Substitutions in a nanobody against signal peptidase I

The target is signal peptidase I from Gammaproteobacteria.

Target sequence: MRYLRFANSVLRGNRGLLALLLFMAMFRTAVADWSYVPSGSMEPTLFAGDYLWVDKTRYGPTLPLLNTRLVSWNQPERGDVVTFIPPHRDQLFVKRVIAVPGDRVRLDGRDIFVNDQKLAVEYQPGSAWPLSAEERIGERTHLVQFGSDPRRPASRDEFVVPQRRYFVLGDNRDNSADSRFWGFVEEDRIMGRVTRVGWSFSERRPLRERLAHRIR

Starting nanobody, numbered sequentially along the chain: QVQLVESGGGLVQAGDSLRLSCAASGRTSGIYAIAWFRQAPGKEREFVAAISSPLGFRYYADSVRGRFTISKDNAKNTVNLRMNSLKSEDTAIYYCAALSPESENGSPGQGEFDYWGQGTQVTVSS

This is the structural model for those sequences.
């Protein structure tokens, strides 16, 4: 029984470390996490090099290693910026929820209709590409941008977002691999709500603009 | 592991119509968009049209919008490009390409496509 006595001694000598590891695991499961932004698909809201504060208390706990939500007690809302695992890859993505279960959605070029209401878009002044615009979802607004090479959907028949599914888009509308490519996000694959940029190594904006920047 | 075969190219007169087909075979479950590109002699390859899955969004270059129509036959894994009101400027080799997005970026026709067909010649005489 020498191995059991040795193993028990090692565990006792490292109780502080084990407690810390357990606390960190529980905190990341239930409360909050950070996420690195590797791409520009959410410009101008997020830039590559941003580190995001992700609120996990909104939607329920997840299994960090399995990237799957255990219990859902709140639902993602239209306009939320969420971290999730898309259907085509086992990798964390960041996009904005445009439509929720039961919504009727139609895309016509750059125009988005949700429940027969066109999302209001106000273009920012200027002739330089990419074009920035302010988009409204309900009472909330956020910035979006459009490319000079506009590969926009020509038209699509109205579809209904299925139960426990979400339709998401990147804020960089002409440079985002989102639901227009791979379809809906499953509810239990949504990991958390992005609330702030915590830190940034972005070369596109000064750090002082990004530090603690609130995500609308 | 995906094979793309174009068909339907040929010689037509300006103002005529032509229908290209792209048949996909092999392991097609990971394909999220099929696009048509074209390359005229002495020019760079340019995007023409794309259709995405599973929701079937259609995309067109401005030069062909209103003249070309892309559609998908899900039963046959075939993507069709109907080209109406053809012009001499449409003369090119037309390529079918398939995309499986690797990152958060991209749109139909902007990223590197994983699979390419051999191309079909379309010639429009005036």
């Amino acid at each position: 029984m020498r191995y059991l006595r040795f193993a028990n001694s090692v565990l006792r000598g490292n109780r502080g470390l084990l407690a810390l590891l357990l606390f960190m695991a529980m905190f990341r499961t239930a409360v909050a996490d950070w996420s690195y932004v590797p791409s520009g698909s959410m410009e101008p809201t997020l830039f590559a090099g941003d580190y995001l504060w992700v609120d996990k208390t909104r939607y329920g706990p997840t299994l960090p290693l399995l990237n799957t939500r255990l219990v859902s007690w709140n639902q993602p809302e239209r306009g939320d910026v969420v971290t999730f695992i898309p259907p085509h890859r086992d990798q964390l993505f960041v996009k904005r929820v445009i439509a929720v279960p039961g919504d009727r959605v139609r895309l016509d070029g750059r125009d988005i209709f949700v429940n027969d209401q066109k999302l209001a878009v106000e273009y920012q002044p200027g002739s330089a590409w990419p074009l920035s615009a302010e988009e409204r979802i309900g009472e909330r607004t956020h910035l979006v941008q459009f490319g000079s090479d506009p590969r926009r959907p020509a038209s699509r028949d109205e579809f209904v977002v299925p139960q426990r599914r979400y339709f998401v888009l990147g804020d960089n509308r002409d440079n985002s691999a989102d639901s227009r490519f791979w379809g809906f996000v499953e509810e239990d694959r949504i990991m958390g709500r992005v609330t702030r940029v915590g830190w940034s190594f972005s070369e596109r904006r000064p750090l002082r603009e990004r530090l603690a920047h609130r995500i609308r | 592991q995906v094979q793309l075969v174009e068909s339907g190219g040929g010689l037509v007169q300006a103002g005529d119509s032509l229908r290209l087909s792209c048949a996909a075979s092999g392991r097609t479950s990971g394909i999220y968009a099929i696009a048509w590109f074209r390359q005229a002699p002495g020019k760079e390859r340019e995007f023409v049209a794309a259709i995405s899955s599973p929701l079937g969004f259609r995309y067109y270059a401005d030069s062909v919008r209103g003249r070309f129509t892309i559609s998908k036959d899900n039963a046959k894994n075939t993507v069709n490009l109907r080209m109406n009101s053809l012009k001499s400027e449409d003369t090119a080799i037309y390529y079918c390409a398939a995309l499986s997005p690797e990152s958060e970026n991209g749109s139909p026709g902007q990223g590197e496509f994983d699979y390419w067909g051999q191309g079909t010649q379309v010639t429009v005489s005036s």

Every structure and binding effect described here is a computed prediction, and none has been measured.

1. Give a verdict on G109S: is predicted binding tighter, looser or the same? Result: Looser than the parent, the best design so far. In the binder's CDR3, Gly109 makes a backbone hydrogen bond to target Arg151, whereas serine keeps no lasting contact. Binder Asn105 also loses its hydrogen bond to target Asn175, so the cost may be spread along the loop.

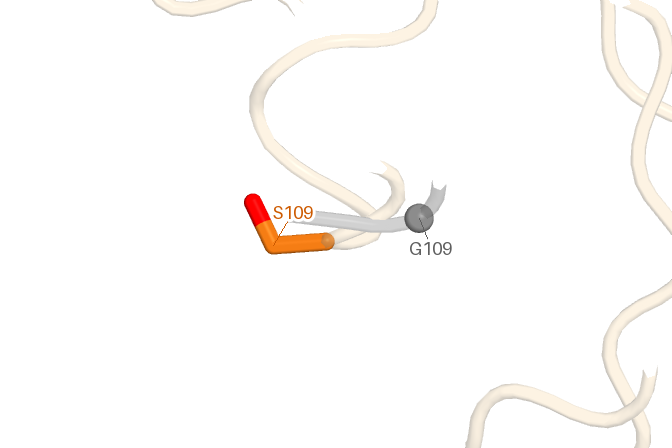
G109S, with the old binder laid onto the new pose, the old side chain gray and the new one orange; target residues, blue in these close-ups, are too distant to appear. In every panel, a dashed line is a polar contact in that particular model; some don't hold up in repeat predictions, and the text doesn't count them.

2. How is the predicted favourability of binding affected by Q110P with G111D? Result: It goes down. Binder Gln110 rests against target Arg151 and Gly111 has no stable contact, while neither replacement holds onto the target. Earlier in CDR3, hydrogen bonds to target Lys95 and Asn175 disappear. Either substitution could be responsible.

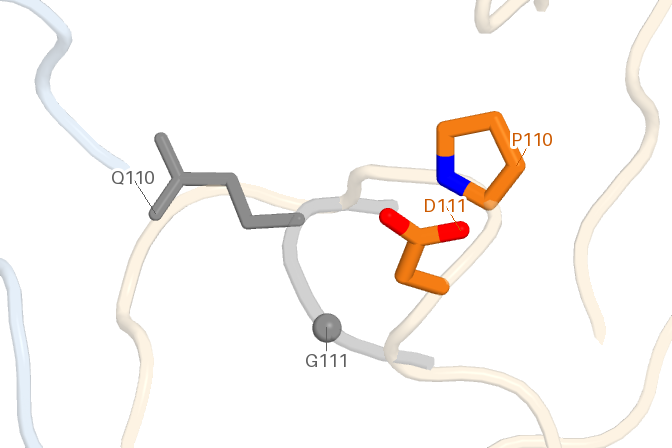
Q110P and G111D, with the old binder laid onto the new pose and no target residue near enough to draw.

3. Could you say whether S103G is predicted to improve or spoil binding? Result: It spoils it badly. Ser103 in the binder's CDR3 only grazes target Phe93 and Ala177, yet the mutant cannot be placed reliably on the target. Such light contacts do not explain the loss, although glycine may make the loop too flexible.

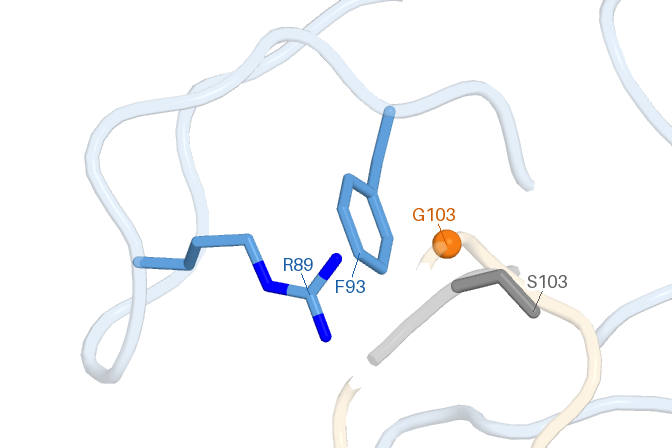
S103G beside target Arg89 and Phe93.

4. Is predicted binding tighter, looser or the same with Y32Q? Result: Much looser. Tyr32 in the binder's CDR1 lies against target His88, Phe181 and Trp182, and with glutamine no dependable binding arrangement emerges. A flexible polar side chain is probably a poor replacement for a flat ring among these aromatic residues.

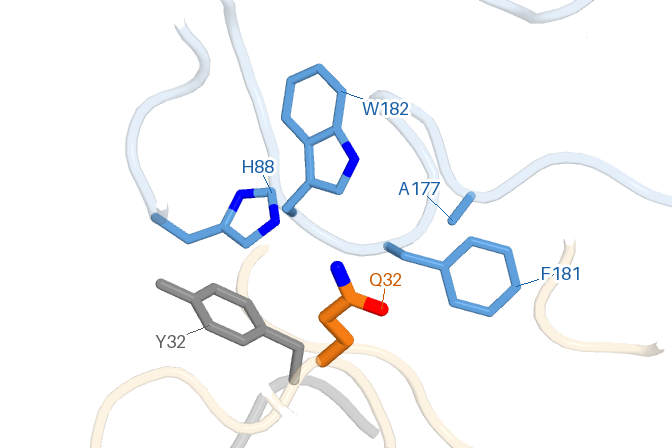
Y32Q with target His88, Ala177, Phe181 and Trp182.

5. How does Y32V affect the computed favourability of binding? Result: It goes down. Valine keeps the binder tyrosine's contacts with target His88 and Trp182 but misses Phe181. CDR3 gains backbone hydrogen bonds to target Arg89 while losing contacts with Ser41, Phe93 and Lys95. Valine seems greasy enough to cover part of the aromatic patch but too short to span it.

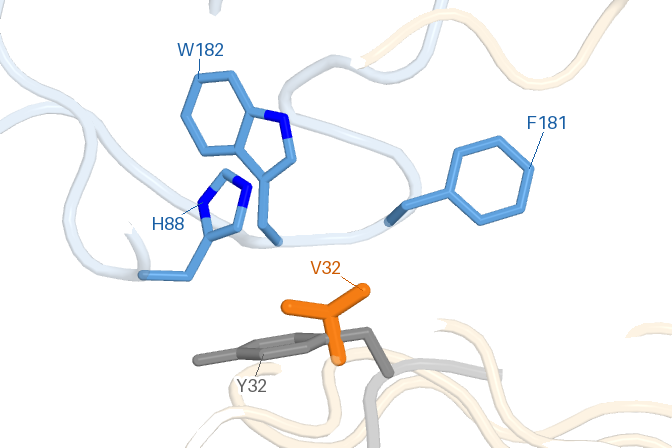
Y32V with target His88, Phe181 and Trp182.

6. Would you expect S100T together with G106F to improve or spoil binding? Result: The pair is predicted to spoil it severely. In the parent's CDR3, Ser100 has no persistent contact, while the Gly106 backbone hydrogen-bonds to target Asn175, Ser176 and Ala177. The mutant has no trustworthy placement. Bulk at 106 may disturb that close approach, but this mutant cannot separate the two substitutions.

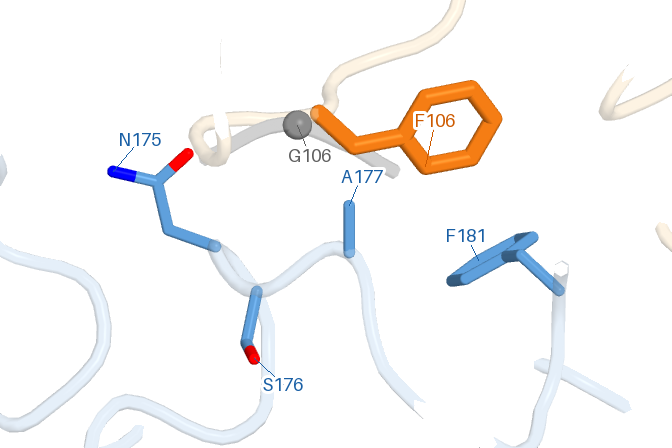
G106F with target Asn175, Ser176, Ala177 and Phe181.

7. Give a verdict on F57M: tighter, looser or the same in the prediction? Result: Much looser. Phe57 in the binder's CDR2 nestles among target Leu107, Pro153, Arg156, Phe159, Phe167 and Arg180. With methionine, the way the nanobody sits becomes uncertain. Both side chains are hydrophobic, so the pocket probably needs the ring's breadth and rigidity.

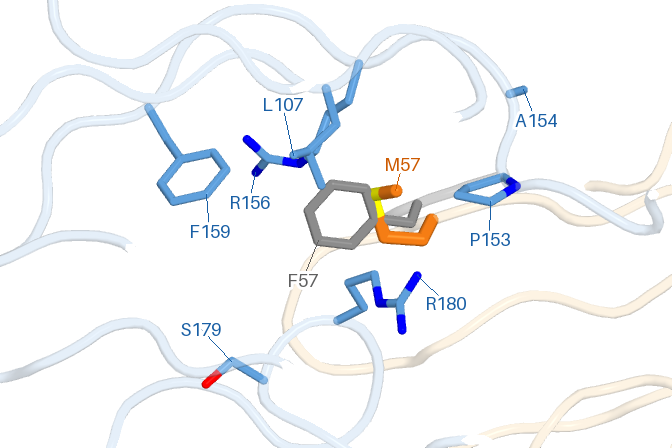
F57M among target residues including Leu107, Pro153, Arg156, Phe159 and Arg180.

8. How is the modelled favourability of binding affected by G109W? Result: It is essentially unaffected, and the parent is kept. Binder Gly109's backbone hydrogen bond to target Arg151 gives way to tryptophan lying against the same arginine. Hydrogen bonds from CDR3 to target Ser41 and Asn175 are lost, and a contact with Ser39 appears. The large ring may compensate in a way that serine could not.

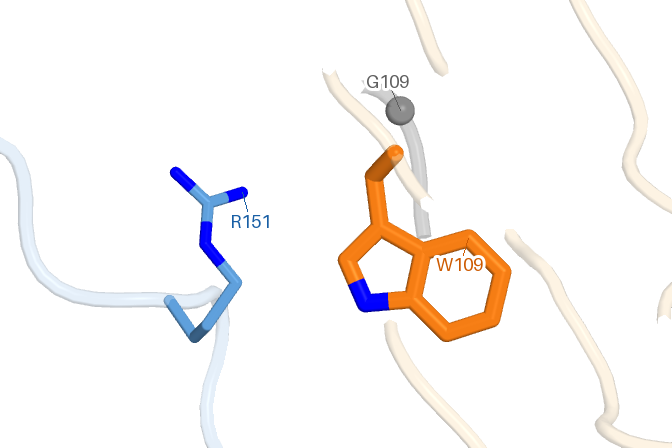
G109W beside target Arg151.

9. Please say whether N105D tends to improve or spoil predicted binding. Result: It improves it, and this mutant becomes the parent. Asn105 in the binder's CDR3 touches target Asn175 and hydrogen-bonds to its backbone. Aspartate gives up that bond, keeps the contact and also reaches target Ser39, while binder Glu104 loses hydrogen bonds to target Ser39 and Ser41. A negative charge may suit this polar region, but the contacts do not clearly explain the gain.

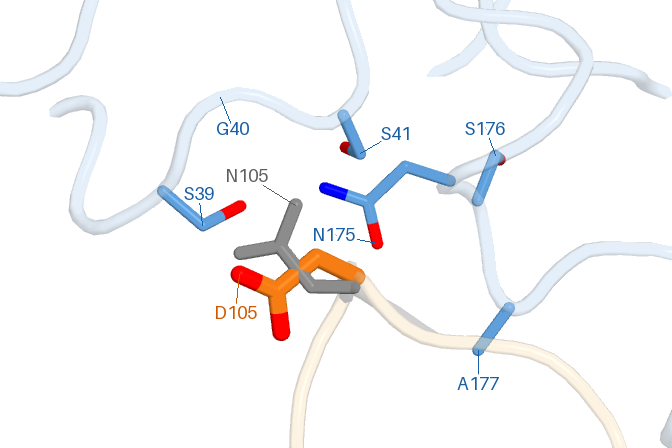
N105D among target Ser39, Gly40, Ser41, Asn175, Ser176 and Ala177.

10. Does P101L make predicted binding tighter, looser or the same? Result: Looser. In this parent's CDR3, Pro101 touches target His88 and Phe181 and makes a backbone hydrogen bond to His88. Leucine retains only Phe181, and the binder's Glu104 and Gly106 lose backbone bonds to target Lys95 and Asn175. Proline's ring probably helps set the course of the loop.

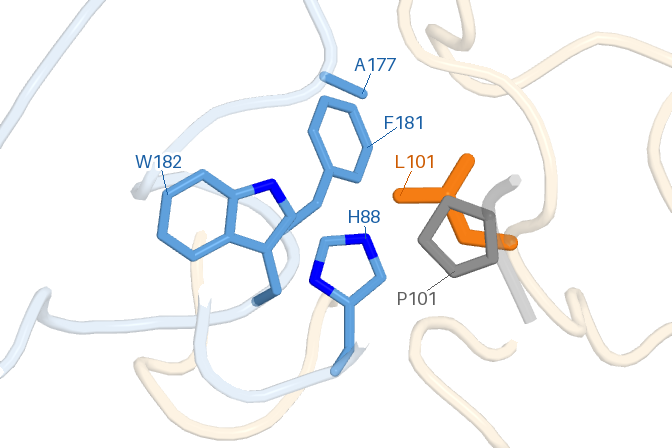
P101L with target His88, Ala177, Phe181 and Trp182.

11. What does E104Q do to the predicted favourability of binding? Result: It goes down sharply. Glu104 in the binder's CDR3 lies against target Phe93 and hydrogen-bonds with Ser41, Val94, Lys95 and Ala177, mostly through its own backbone. Glutamine merely brushes target Arg89, and the nanobody shifts, losing neighbouring contacts too. The two side chains are nearly the same shape, so the carboxylate appears important for seating the loop.

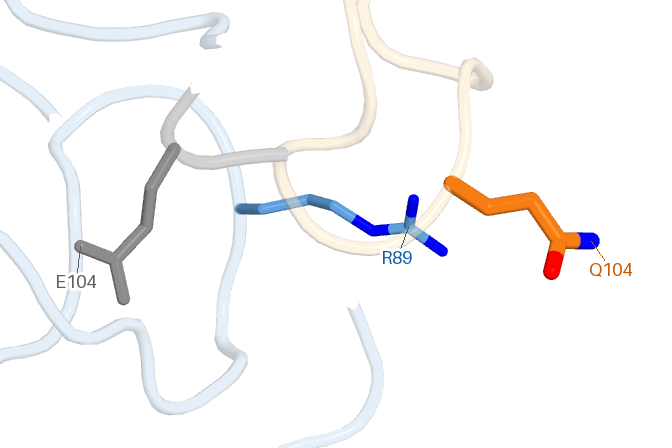
E104Q near target Arg89, with the old binder laid onto the new pose.

12. Could you tell me whether G106F alone improves or spoils modelled binding? Result: It spoils it. Binder Phe106 keeps glycine's hydrogen bond to target Asn175 and touches Ser176, Ala177 and Phe181, but the backbone pairing with Ser176 and Ala177 is gone. Binder Pro101 and Pro108 both lose target Phe181. Despite new hydrogen bonds around target Ser39 and Gly40, the ring seems to displace more useful contacts than it adds.

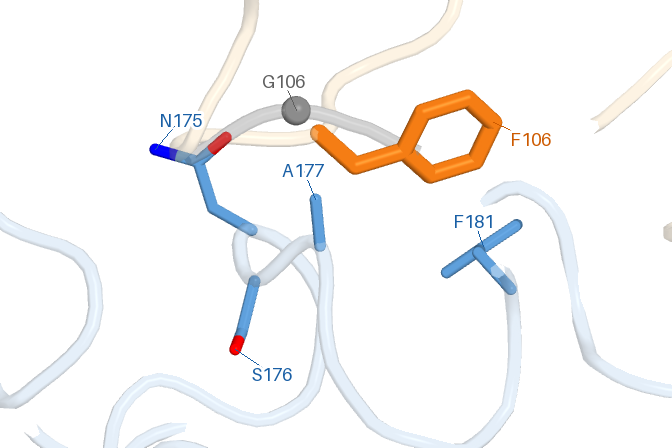
G106F with target Asn175, Ser176, Ala177 and Phe181.

13. Give a verdict on P108G: is computed binding tighter, looser or the same? Result: Much looser. Pro108 in the binder's CDR3 sits against target Phe181, whereas glycine makes a backbone hydrogen bond to target Arg151 instead. The nanobody moves, and CDR3 loses further contacts with target His88, Phe93 and Phe181. Removing a ring here probably costs both nonpolar surface and support for the loop.

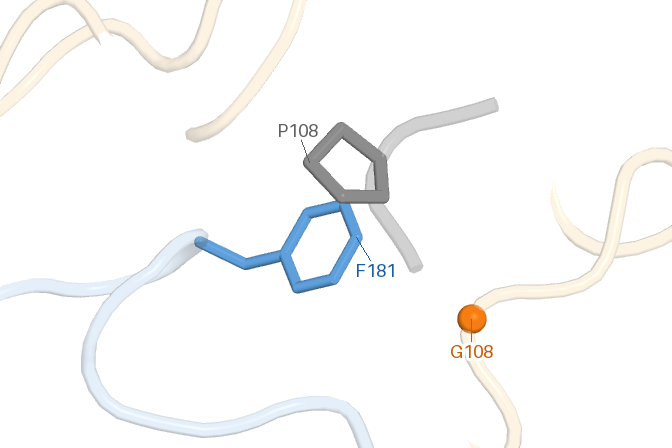
P108G near target Phe181, with the old binder laid onto the new pose.

14. How is the predicted favourability of binding affected by Y59D with P108F? Result: It goes up, and both substitutions join N105D in the new parent. In the binder's CDR2, Tyr59 leans on target Arg152 and Pro153. Aspartate touches Pro153 and Ala154 and hydrogen-bonds to the backbone of Ala154 and Ser155 and to the Ser155 side chain. Binder Phe108 keeps proline's contact with target Phe181 and adds Arg151, Asn175, Ser176 and Ala177. The nanobody settles differently, with its Tyr32 now hydrogen-bonded to target His88. This mutant alone cannot apportion the credit.

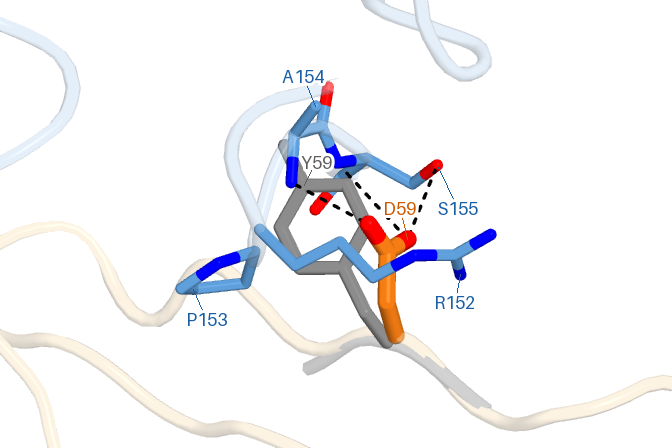
Y59D with target Arg152, Pro153, Ala154 and Ser155, the old binder laid onto the new pose.

15. Is Y32R with G111P expected to improve or spoil binding? Result: It is predicted to spoil it. Binder Arg32 still touches target His88 and Phe181 but lacks tyrosine's hydrogen bond to His88 and its contacts with Ala177 and Trp182. Proline at binder position 111 loses glycine's faint contact with target Arg151. The outcome fits the earlier preference for tyrosine at 32, though the proline may share the blame.

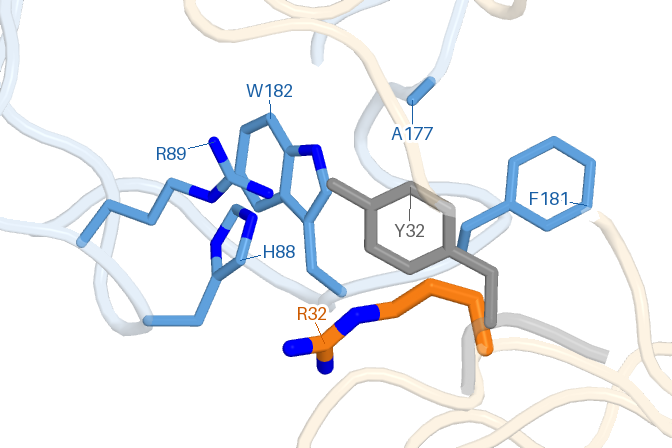
Y32R with target His88, Arg89, Ala177, Phe181 and Trp182.

16. Does D59Y leave predicted binding tighter, looser or the same? Result: Much looser. Restoring the binder's tyrosine trades aspartate's hydrogen bonds to target Ala154 and Ser155 for contact with Arg152, Pro153 and Phe181. The nanobody shifts, and its Tyr32 loses the hydrogen bond to target His88. Since Phe108 is still present, this isolates Asp59 as important in this parent, probably because a short carboxylate suits the target loop's hydrogen-bond donors.

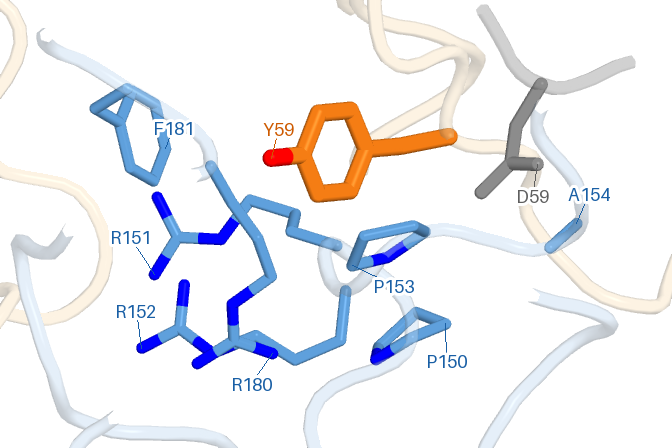
D59Y among target residues including Arg152, Pro153, Ala154 and Phe181.

The best design overall is mutant 14, which carries Y59D, N105D and P108F and is predicted to bind far better than the starting nanobody.

Final sequence: QVQLVESGGGLVQAGDSLRLSCAASGRTSGIYAIAWFRQAPGKEREFVAAISSPLGFRDYADSVRGRFTISKDNAKNTVNLRMNSLKSEDTAIYYCAALSPESEDGSFGQGEFDYWGQGTQVTVSS

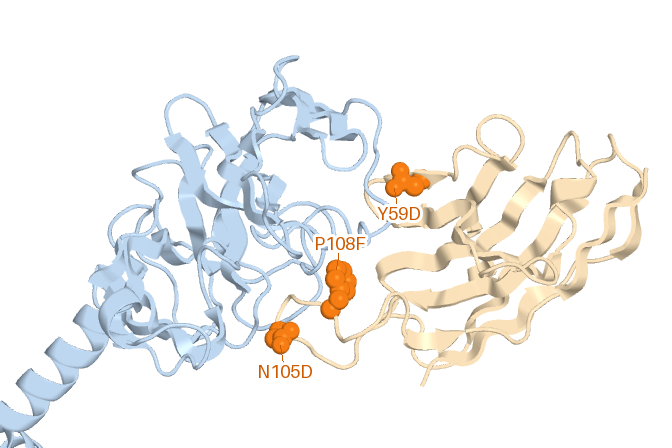
The whole final complex, with the target pale blue, the binder pale orange and the side chains that differ from the start shown as orange spheres.

Against this target, the predictions favor aromatic rings at two binder positions: Tyr32 against the target's His88, Phe181 and Trp182, and Phe57 in the pocket lined by its Leu107, Pro153 and Phe167. Close by, they favor a short acidic side chain at binder position 59, hydrogen-bonded to target Ala154 and Ser155.

In CDR3, they favor acids at 104 and 105. In the final model, binder Glu104 forms a salt bridge with target Arg89, and Asp105 sits by target Pro38 and Ser39. Glycine at 106 lets the binder's backbone pair with target Ala177. Binder position 108 appears to need a side chain that covers target Phe181, although phenylalanine wins there only in the company of Asp59. Binder Pro101 and Ser103 are worth keeping, probably for the loop's shape.

The predictions argue against replacing the binder's rings at 32 and 57 with non-aromatic side chains, neutralizing Glu104, adding bulk at 106, or putting glycine at 103 or 108. None of the changes tried at binder positions 109 to 111 brings a predicted gain.